How does a small protein grip a site that mixes greasy side chains with charged ones and exposed backbone? It must cover the hydrocarbon while leaving polar groups a partner or access to water. Here the target is a universal stress protein from Burkholderiales, and the binder is an 89-residue minibinder. All structures are computed, and every effect on binding comes from calculation rather than experiment.

Target: MKILMGVDGSEYTKRMLDFVAAHEDWLGSGNSWTVLHCVPAIPHRAAAFLGTDQVRAFYEADAEAVFKPIREFFKTHPAKPTFVYRIGPAGTHIAKIAERSKHDLIILGTHGHGAVGGLVMGSVTTRVVSLVRTPVLLVR

Starting binder: QKPKYSIQSEIIEFDGGRYRRIRFFRGGKPDFVILRRNDDSKSDEDEDEEEEAEELLEELLEALNNGRSFADVVKNLLALFSEESEEEQ

A model of the two together, with the target as the first chain:
Amino acid sequence: MKILMGVDGSEYTKRMLDFVAAHEDWLGSGNSWTVLHCVPAIPHRAAAFLGTDQVRAFYEADAEAVFKPIREFFKTHPAKPTFVYRIGPAGTHIAKIAERSKHDLIILGTHGHGAVGGLVMGSVTTRVVSLVRTPVLLVR
Amino acid sequence: QKPKYSIQSEIIEFDGGRYRRIRFFRGGKPDFVILRRNDDSKSDEDEDEEEEAEELLEELLEALNNGRSFADVVKNLLALFSEESEEEQ
Repeated sequence: MKILMGVDGSEYTKRMLDFVAAHEDWLGSGNSWTVLHCVPAIPHRAAAFLGTDQVRAFYEADAEAVFKPIREFFKTHPAKPTFVYRIGPAGTHIAKIAERSKHDLIILGTHGHGAVGGLVMGSVTTRVVSLVRTPVLLVR
Repeated sequence: QKPKYSIQSEIIEFDGGRYRRIRFFRGGKPDFVILRRNDDSKSDEDEDEEEEAEELLEELLEALNNGRSFADVVKNLLALFSEESEEEQ
């Protein structure tokens, strides 16, 4: 399967990695992985003052801080993911990449448990499921 | 000991869309959820497809309870979703 994992570097990222480790029998070898992080855009006026090199360095540093612990996890997991970052809204970028690259599964984290049904839909998840036909797996 | 699995499937609606929600339980505890957007069309063919999907889910659950690996069951379920997507494109 071609798997797209959306990460934000929070404690939900750790839960997602623990989930992958607990499900290695079907999320292990034989899958291709893309790990996507969406960096919030710097306001245009601030970006203009900082210049292209400083803005790029900021985005790359933010993405690497998120990716570093994930790279360590995948050293001991039977998969070699591609790491990609995008600038801007996560829901839109996840949907575009999943459709354009024909991913079979999208993995996202959730924010705790709702009162009814036990699942709370975040804004990113709600956006993604409305834009794609790709199945979305929600890690608790 | 082998953990006891269960699967619950339902159609849910929110924000004008219809979604298949499949909840997976492992050892009696919630494990993960799969959401997939369904077609908004409501024809007789759509009703037949929903019945066929429910029968397939029941067969997969029975296979899981009869010792089929959890991995094979989940892979078969995800493959079904991919085939449905390709047909709609």

The binder's third strand pairs with the backbone of target V136 and L138. Each trial edits the working design, the best binder so far, beginning with this one.

## Trial 1: A proline

Binder R37 hydrogen-bonds to the backbone of target S130, while G17 and E88 have no steady partner. Does G17->K + R37->P + E88->Q raise predicted binding?

It doesn't; it lowers it. P37 rests against target R133, the other new residues only graze the target, and binder R36 leaves target P135. Proline cannot donate a hydrogen bond and may distort the strand.

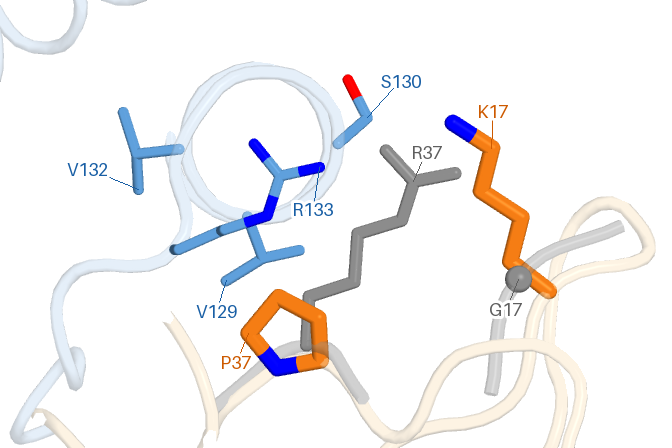
R37->P and G17->K near target S130 and R133, with old side chains gray, new ones orange and target residues blue. The close-ups each come from a single predicted structure, whose polar contacts are dashed; the description keeps to bonds found in a majority of the models.

## Trial 2: A larger ring

Binder Y19 lies against target V129, D31 hydrogen-bonds to target H23, and S82 makes no steady contact. Would you expect Y19->W + D31->Q + S82->D to loosen the hold?

Yes, the predicted hold loosens greatly. The model finds no reliable pose, so contacts cannot explain the loss.

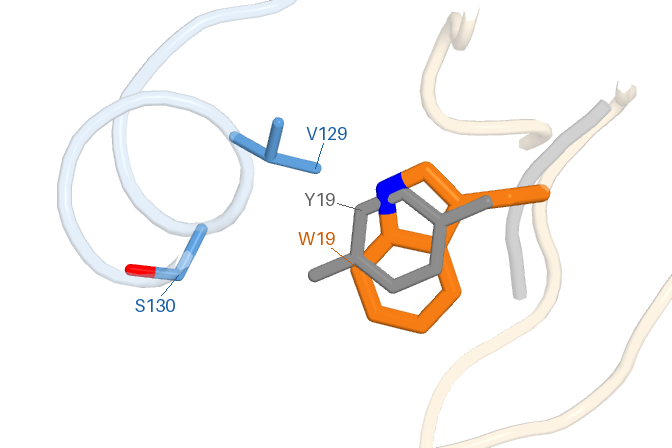
Y19->W beside target V129 and S130.

## Trial 3: Conservative swaps

Binder D15 grazes target T126, Y19 meets target V129, and D39 brushes target R133. True or false: D15->Q + Y19->F + D39->E would boost affinity?

False; predicted affinity stays about level. Q15 and F19 keep the old contacts, so the tyrosine hydroxyl seems dispensable here. E39 forms a salt bridge with target R133, without net benefit.

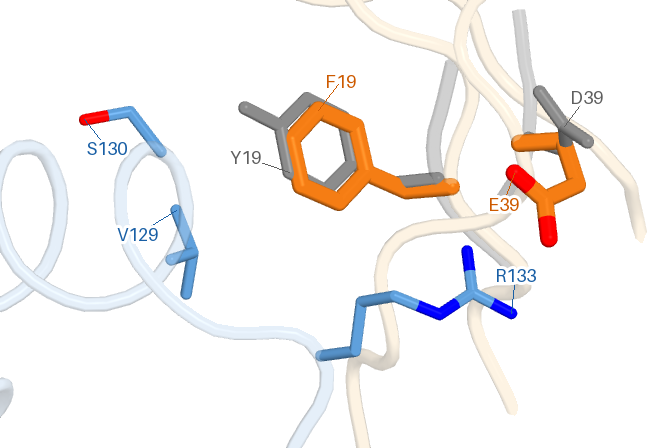
Y19->F and D39->E with target V129, S130 and R133.

## Trial 4: Two arginines

Binder R36 touches target P135, near the like charge of target R133. R37 bonds to target S130, and Y19 covers target V129. Is Y19->V + R36->Y + R37->H likely to harm binding?

Yes, the prediction is harmful. V19 still reaches target V129 and H37 bonds to the backbone of target V129 and V132, but Y36 only skims target P135. Lost packing may outweigh relief from charge repulsion.

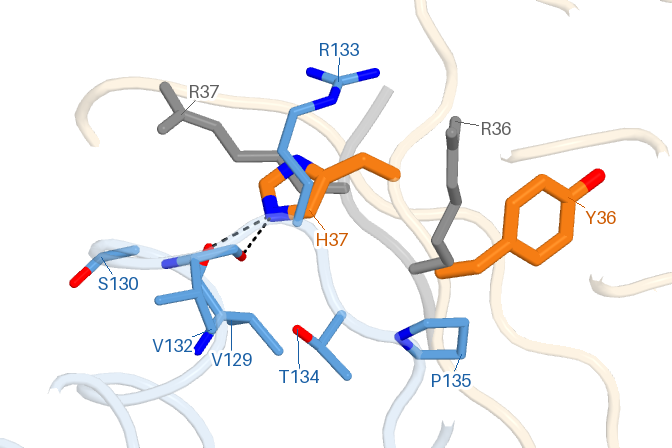
R37->H and R36->Y along target V129 to P135.

## Trial 5: The pairing strand

Binder D31 bonds to target H23, V33 leans on target L119, and R36 on target P135. Does D31->N + V33->A + R36->T strengthen modelled binding?

It doesn't; it weakens it sharply. T36 bonds to the backbone of target R133, but all three old contacts fade, and binder P30, F32 and I34 lose contacts too. Backbone pairing with target L138 survives, so it seems insufficient without side-chain packing.

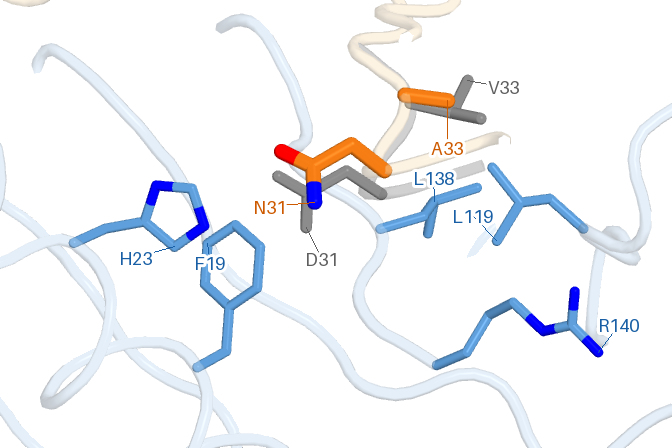
V33->A and D31->N near target F19, H23, L119 and L138.

## Trial 6: A methionine

Binder R23 grazes target G117, D31 bonds to target H23, and L35 nestles among target M121, V129 and L138. Would you expect R23->A + D31->E + L35->M to loosen the hold?

No, the computed hold is essentially unchanged. A23 makes no steady contact, and similarly greasy M35 keeps target M121 and L138. E31 loses the bond to target H23, which therefore looks expendable.

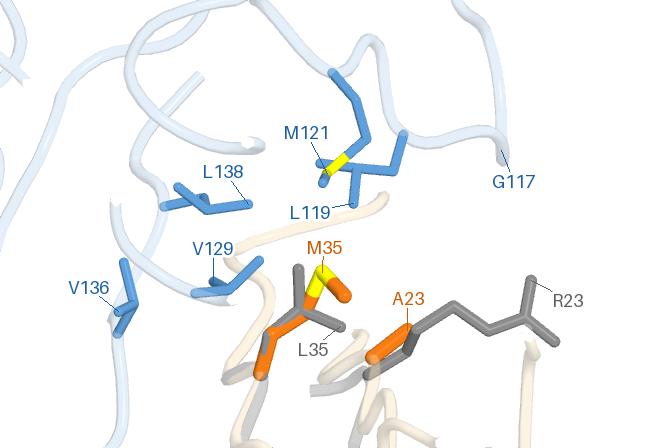
L35->M and R23->A with target G117, M121, V129 and L138.

## Trial 7: An added hydroxyl

Binder F32 sits among target F19, H23, W26 and L137. V33 meets target L119, and R23 skims target G117. True or false: R23->A + F32->Y + V33->A would boost affinity?

False; predicted affinity goes down. Y32 loses target H23 and W26, A33 loses target L119, and neighboring contacts weaken. A hydroxyl may fit this largely nonpolar pocket poorly, though the shortened residue 33 could also be responsible.

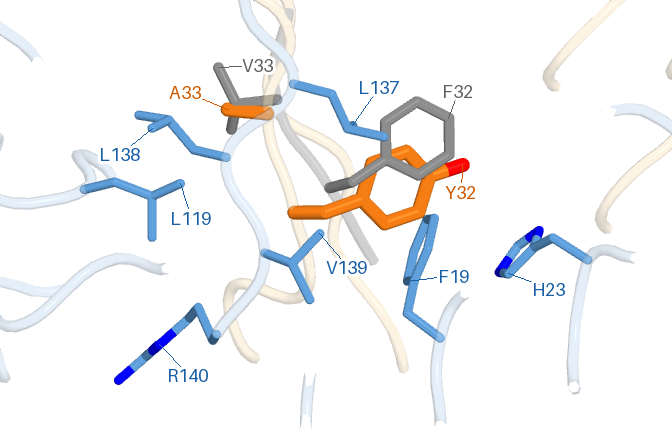
F32->Y and V33->A near target F19, H23, L119 and L137.

## Trial 8: Around the pocket

Binder R26 bonds to the backbone of target A22, F32 fills its pocket, and E88 is free. Is R26->K + F32->Y + E88->Q likely to harm binding?

Yes, the model finds it harmful. Q88 bonds to target R133, but K26 has no steady partner and Y32 again loses target H23 and W26. The repeat casts suspicion on tyrosine without isolating it.

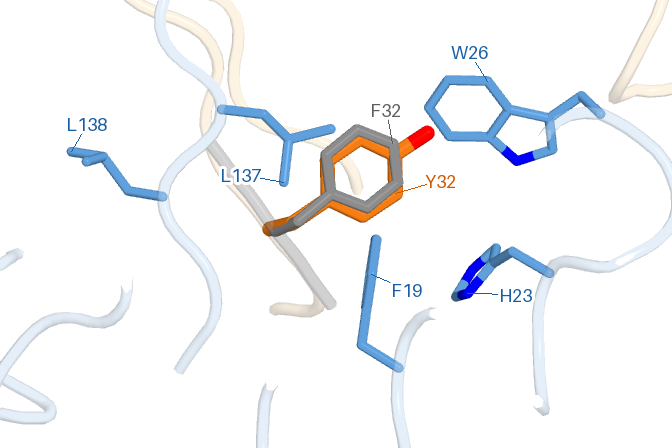
F32->Y among target F19, H23, W26 and L137.

## Trial 9: Bulk and acids

Binder P30, V33 and R36 contact target R140, L119 and P135, respectively. Does P30->E + V33->W + R36->D raise predicted binding?

It doesn't; binding falls. W33 spreads across target G118, L119, L138 and R140, but neither acid forms a salt bridge with the nearby arginines. The acids probably give up packing for little return.

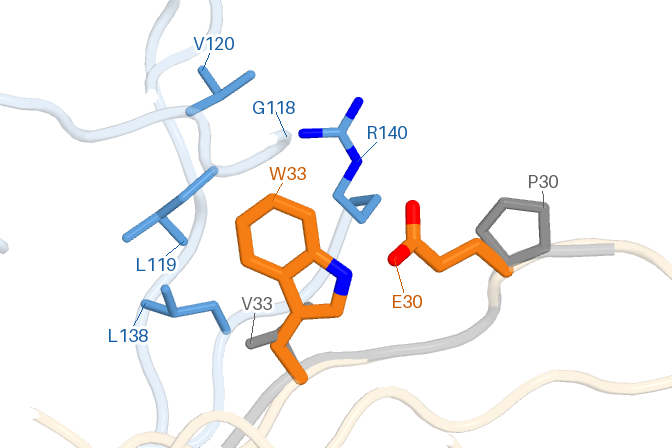
V33->W and P30->E near target L119, L138 and R140.

## Trial 10: Two aromatics

Binder Y19 covers target V129, F70 lies against target W26, and S85 brushes target R133. Would you expect Y19->K + F70->V + S85->A to loosen the hold?

Yes, it loosens in the model. K19 keeps its contact, but V70 and A85 have none, and binder F32 slips from target H23 and W26. Uncovering that tryptophan is a plausible cost.

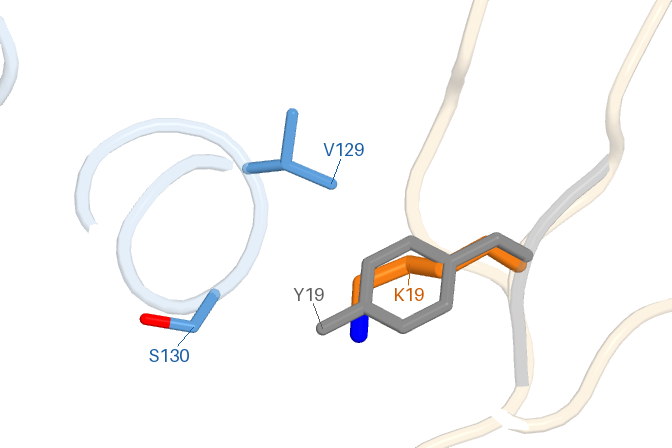
Y19->K beside target V129 and S130.

## Trial 11: Loop charges

Binder N38 and D39 graze target R133, and F81 rests on target P135. True or false: N38->D + D39->E + F81->M would boost affinity?

False; computed affinity hardly moves. M81 keeps the proline contact, while D38 gains a backbone hydrogen bond and E39 a salt bridge with target R133. Water may compete away the value of these polar contacts.

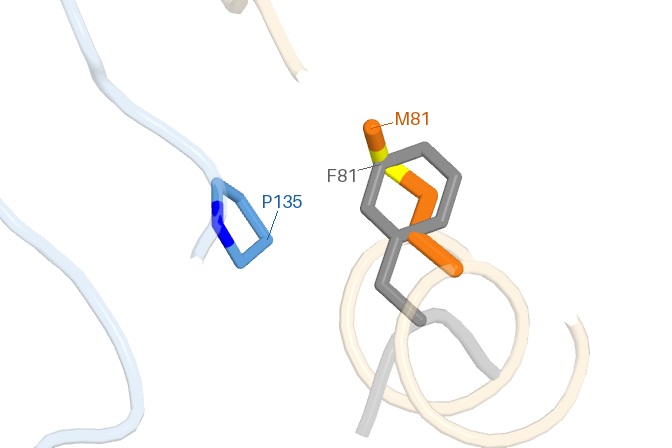
F81->M beside target P135.

## Trial 12: Hydrophobic swaps

Binder F14 touches target M121 and V129, R36 sits by target P135 and R133, and V74 meets target W26. Is F14->I + R36->F + V74->I likely to harm binding?

No, it is predicted to help, and this becomes the working design. I14 makes only light contacts, I74 keeps target W26, and F36 covers target P135 without repelling R133. Binder Y19 and R37 gain bonds to the backbone of target V129. F36 may contribute, but tyrosine there accompanied a loss, so removing the charge is not the whole explanation.

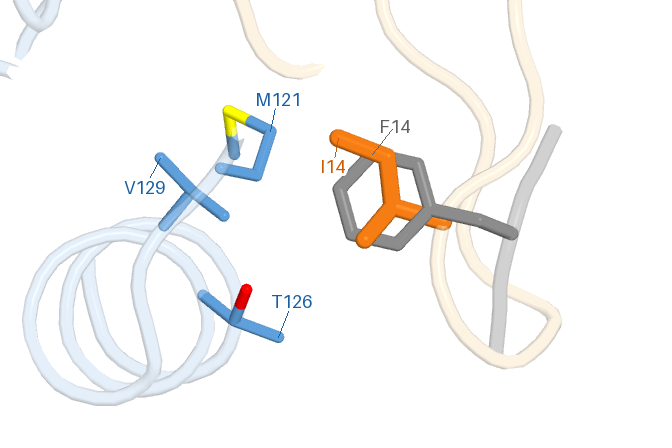
F14->I near target M121, T126 and V129.

## Trial 13: Three leucines

Binder P30 meets target R140, F70 meets target W26, and E47 has no steady partner. Does P30->L + E47->L + F70->L raise predicted binding?

It doesn't; binding is about flat. L30 keeps its contact and L47 makes none. L70 only skims target W26, so a ring at 70 appears not to be essential.

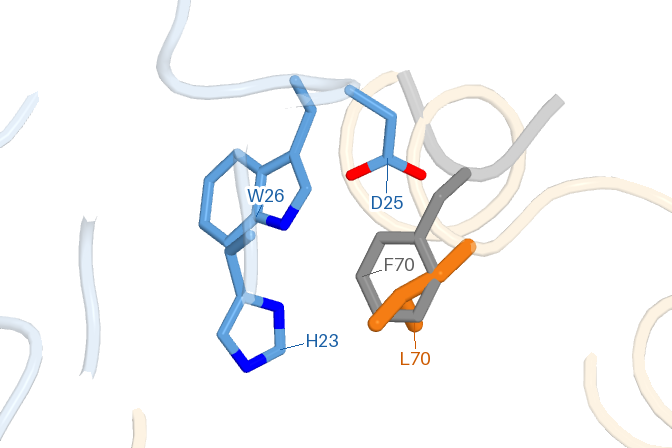
F70->L near target H23, D25 and W26.

## Trial 14: Moving charges

In the working design, binder V33 touches target L119, D39 forms a salt bridge with target R133, and L78 rests on target P135. Would you expect V33->I + D39->L + L78->R to loosen the hold?

No, the predicted hold tightens, and these edits are carried forward. I33 keeps the strand pairing and target L119. L39 and R78 both lie against target R133, with R78 also bonding to its backbone and retaining P135. Binder Y5 gains target H23, although A71 and I74 leave target W26. Packing around R133 may be worth more than neutralizing it, but no edit is isolated.

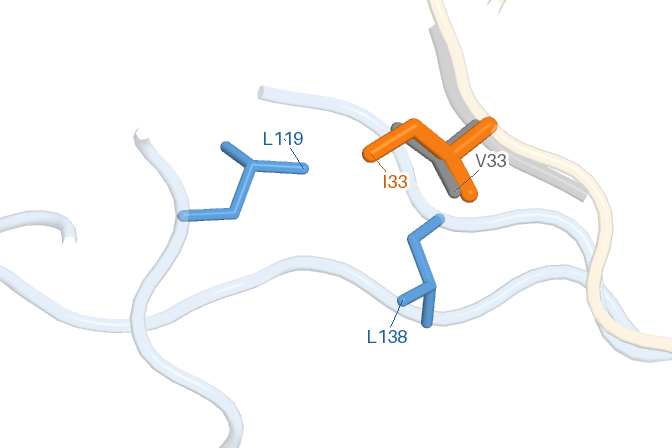
V33->I beside target L119 and L138.

## Trial 15: Two tryptophans

Binder Y5 bonds to target H23, Y19 to the backbone of target V129, and P30 touches target R140. True or false: Y5->H + Y19->W + P30->W would boost affinity?

False; modelled affinity stays roughly level. W19 adds target V132 and W30 adds target V139, but H5 only grazes target H23 and several hydrogen bonds disappear. Gains and losses may cancel. W19 is tolerated here, so it may not have caused the drop in trial 2.

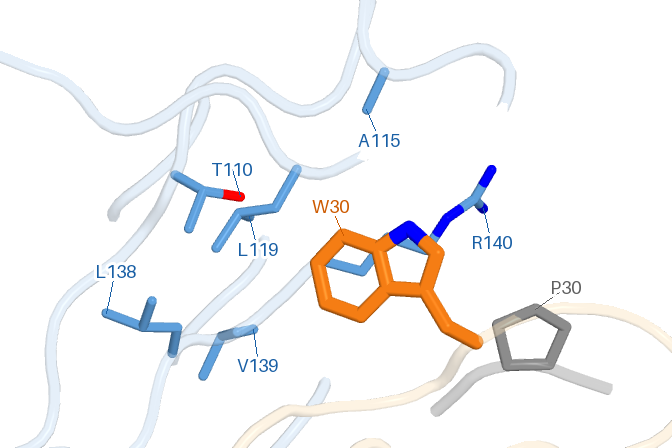
P30->W near target V139 and R140.

## Trial 16: Polar replacements

Binder R26 engages target A22 and H23, F36 covers target P135, and F70 touches target M1 and W26. Is R26->Q + F36->D + F70->H likely to harm binding?

Yes, the predicted harm is large. H70 keeps target W26 and bonds to the backbone of target S29, but Q26 disengages and D36 leaves target P135. Binder L39 and R78 also lose interactions with target R133. As in trial 9, aspartate seems a poor cover for proline.

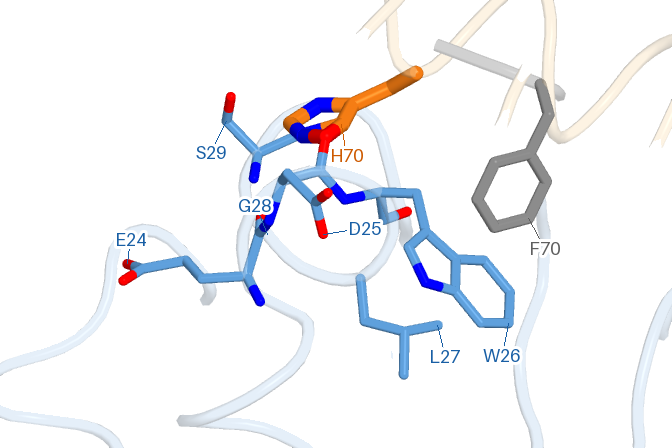
F70->H near target W26 and S29, with the old binder laid onto the new pose.

## What the predictions favor

The best design comes from trial 14 and carries F14->I + V33->I + R36->F + D39->L + V74->I + L78->R. It has a confidently modelled interface and is predicted to bind far better than the start.

Final binder: QKPKYSIQSEIIEIDGGRYRRIRFFRGGKPDFIILFRNLDSKSDEDEDEEEEAEELLEELLEALNNGRSFADVIKNLRALFSEESEEEQ

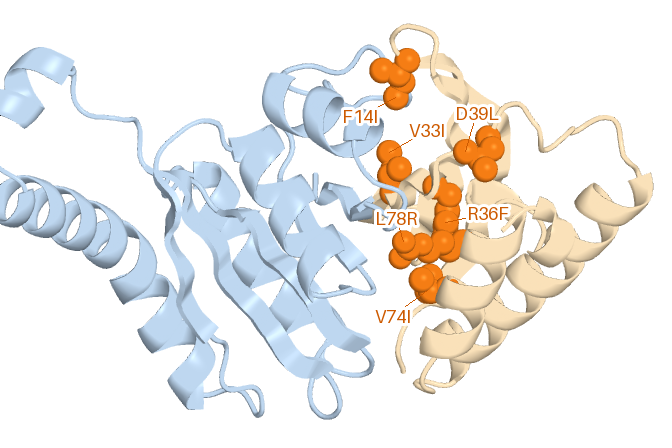
The final complex, with the target pale blue, the binder pale orange and side chains that differ from the start as orange spheres.

The predictions favor a strand paired with target V136 and L138 and lined with hydrophobic side chains. On the binder, that means phenylalanine at 32 for the pocket of target F19, H23, W26 and L137, and valine or isoleucine at 33 for target L119. It also means leucine or methionine at 35 for target M121 and L138, and phenylalanine at 36 for target P135.

Around the strand, they favor an aromatic at 19 over target V129, a large nonpolar residue at 70 by target W26, and arginines at 26 and 37 reaching the target's backbone. Leucine at 39 and arginine at 78 suit target R133, whereas added salt bridges to it bring no predicted gain.

Since edits always came in groups, the warnings are inferences: avoid tyrosine at 32, alanine at 33, small polar or acidic residues at 36, and proline at 37.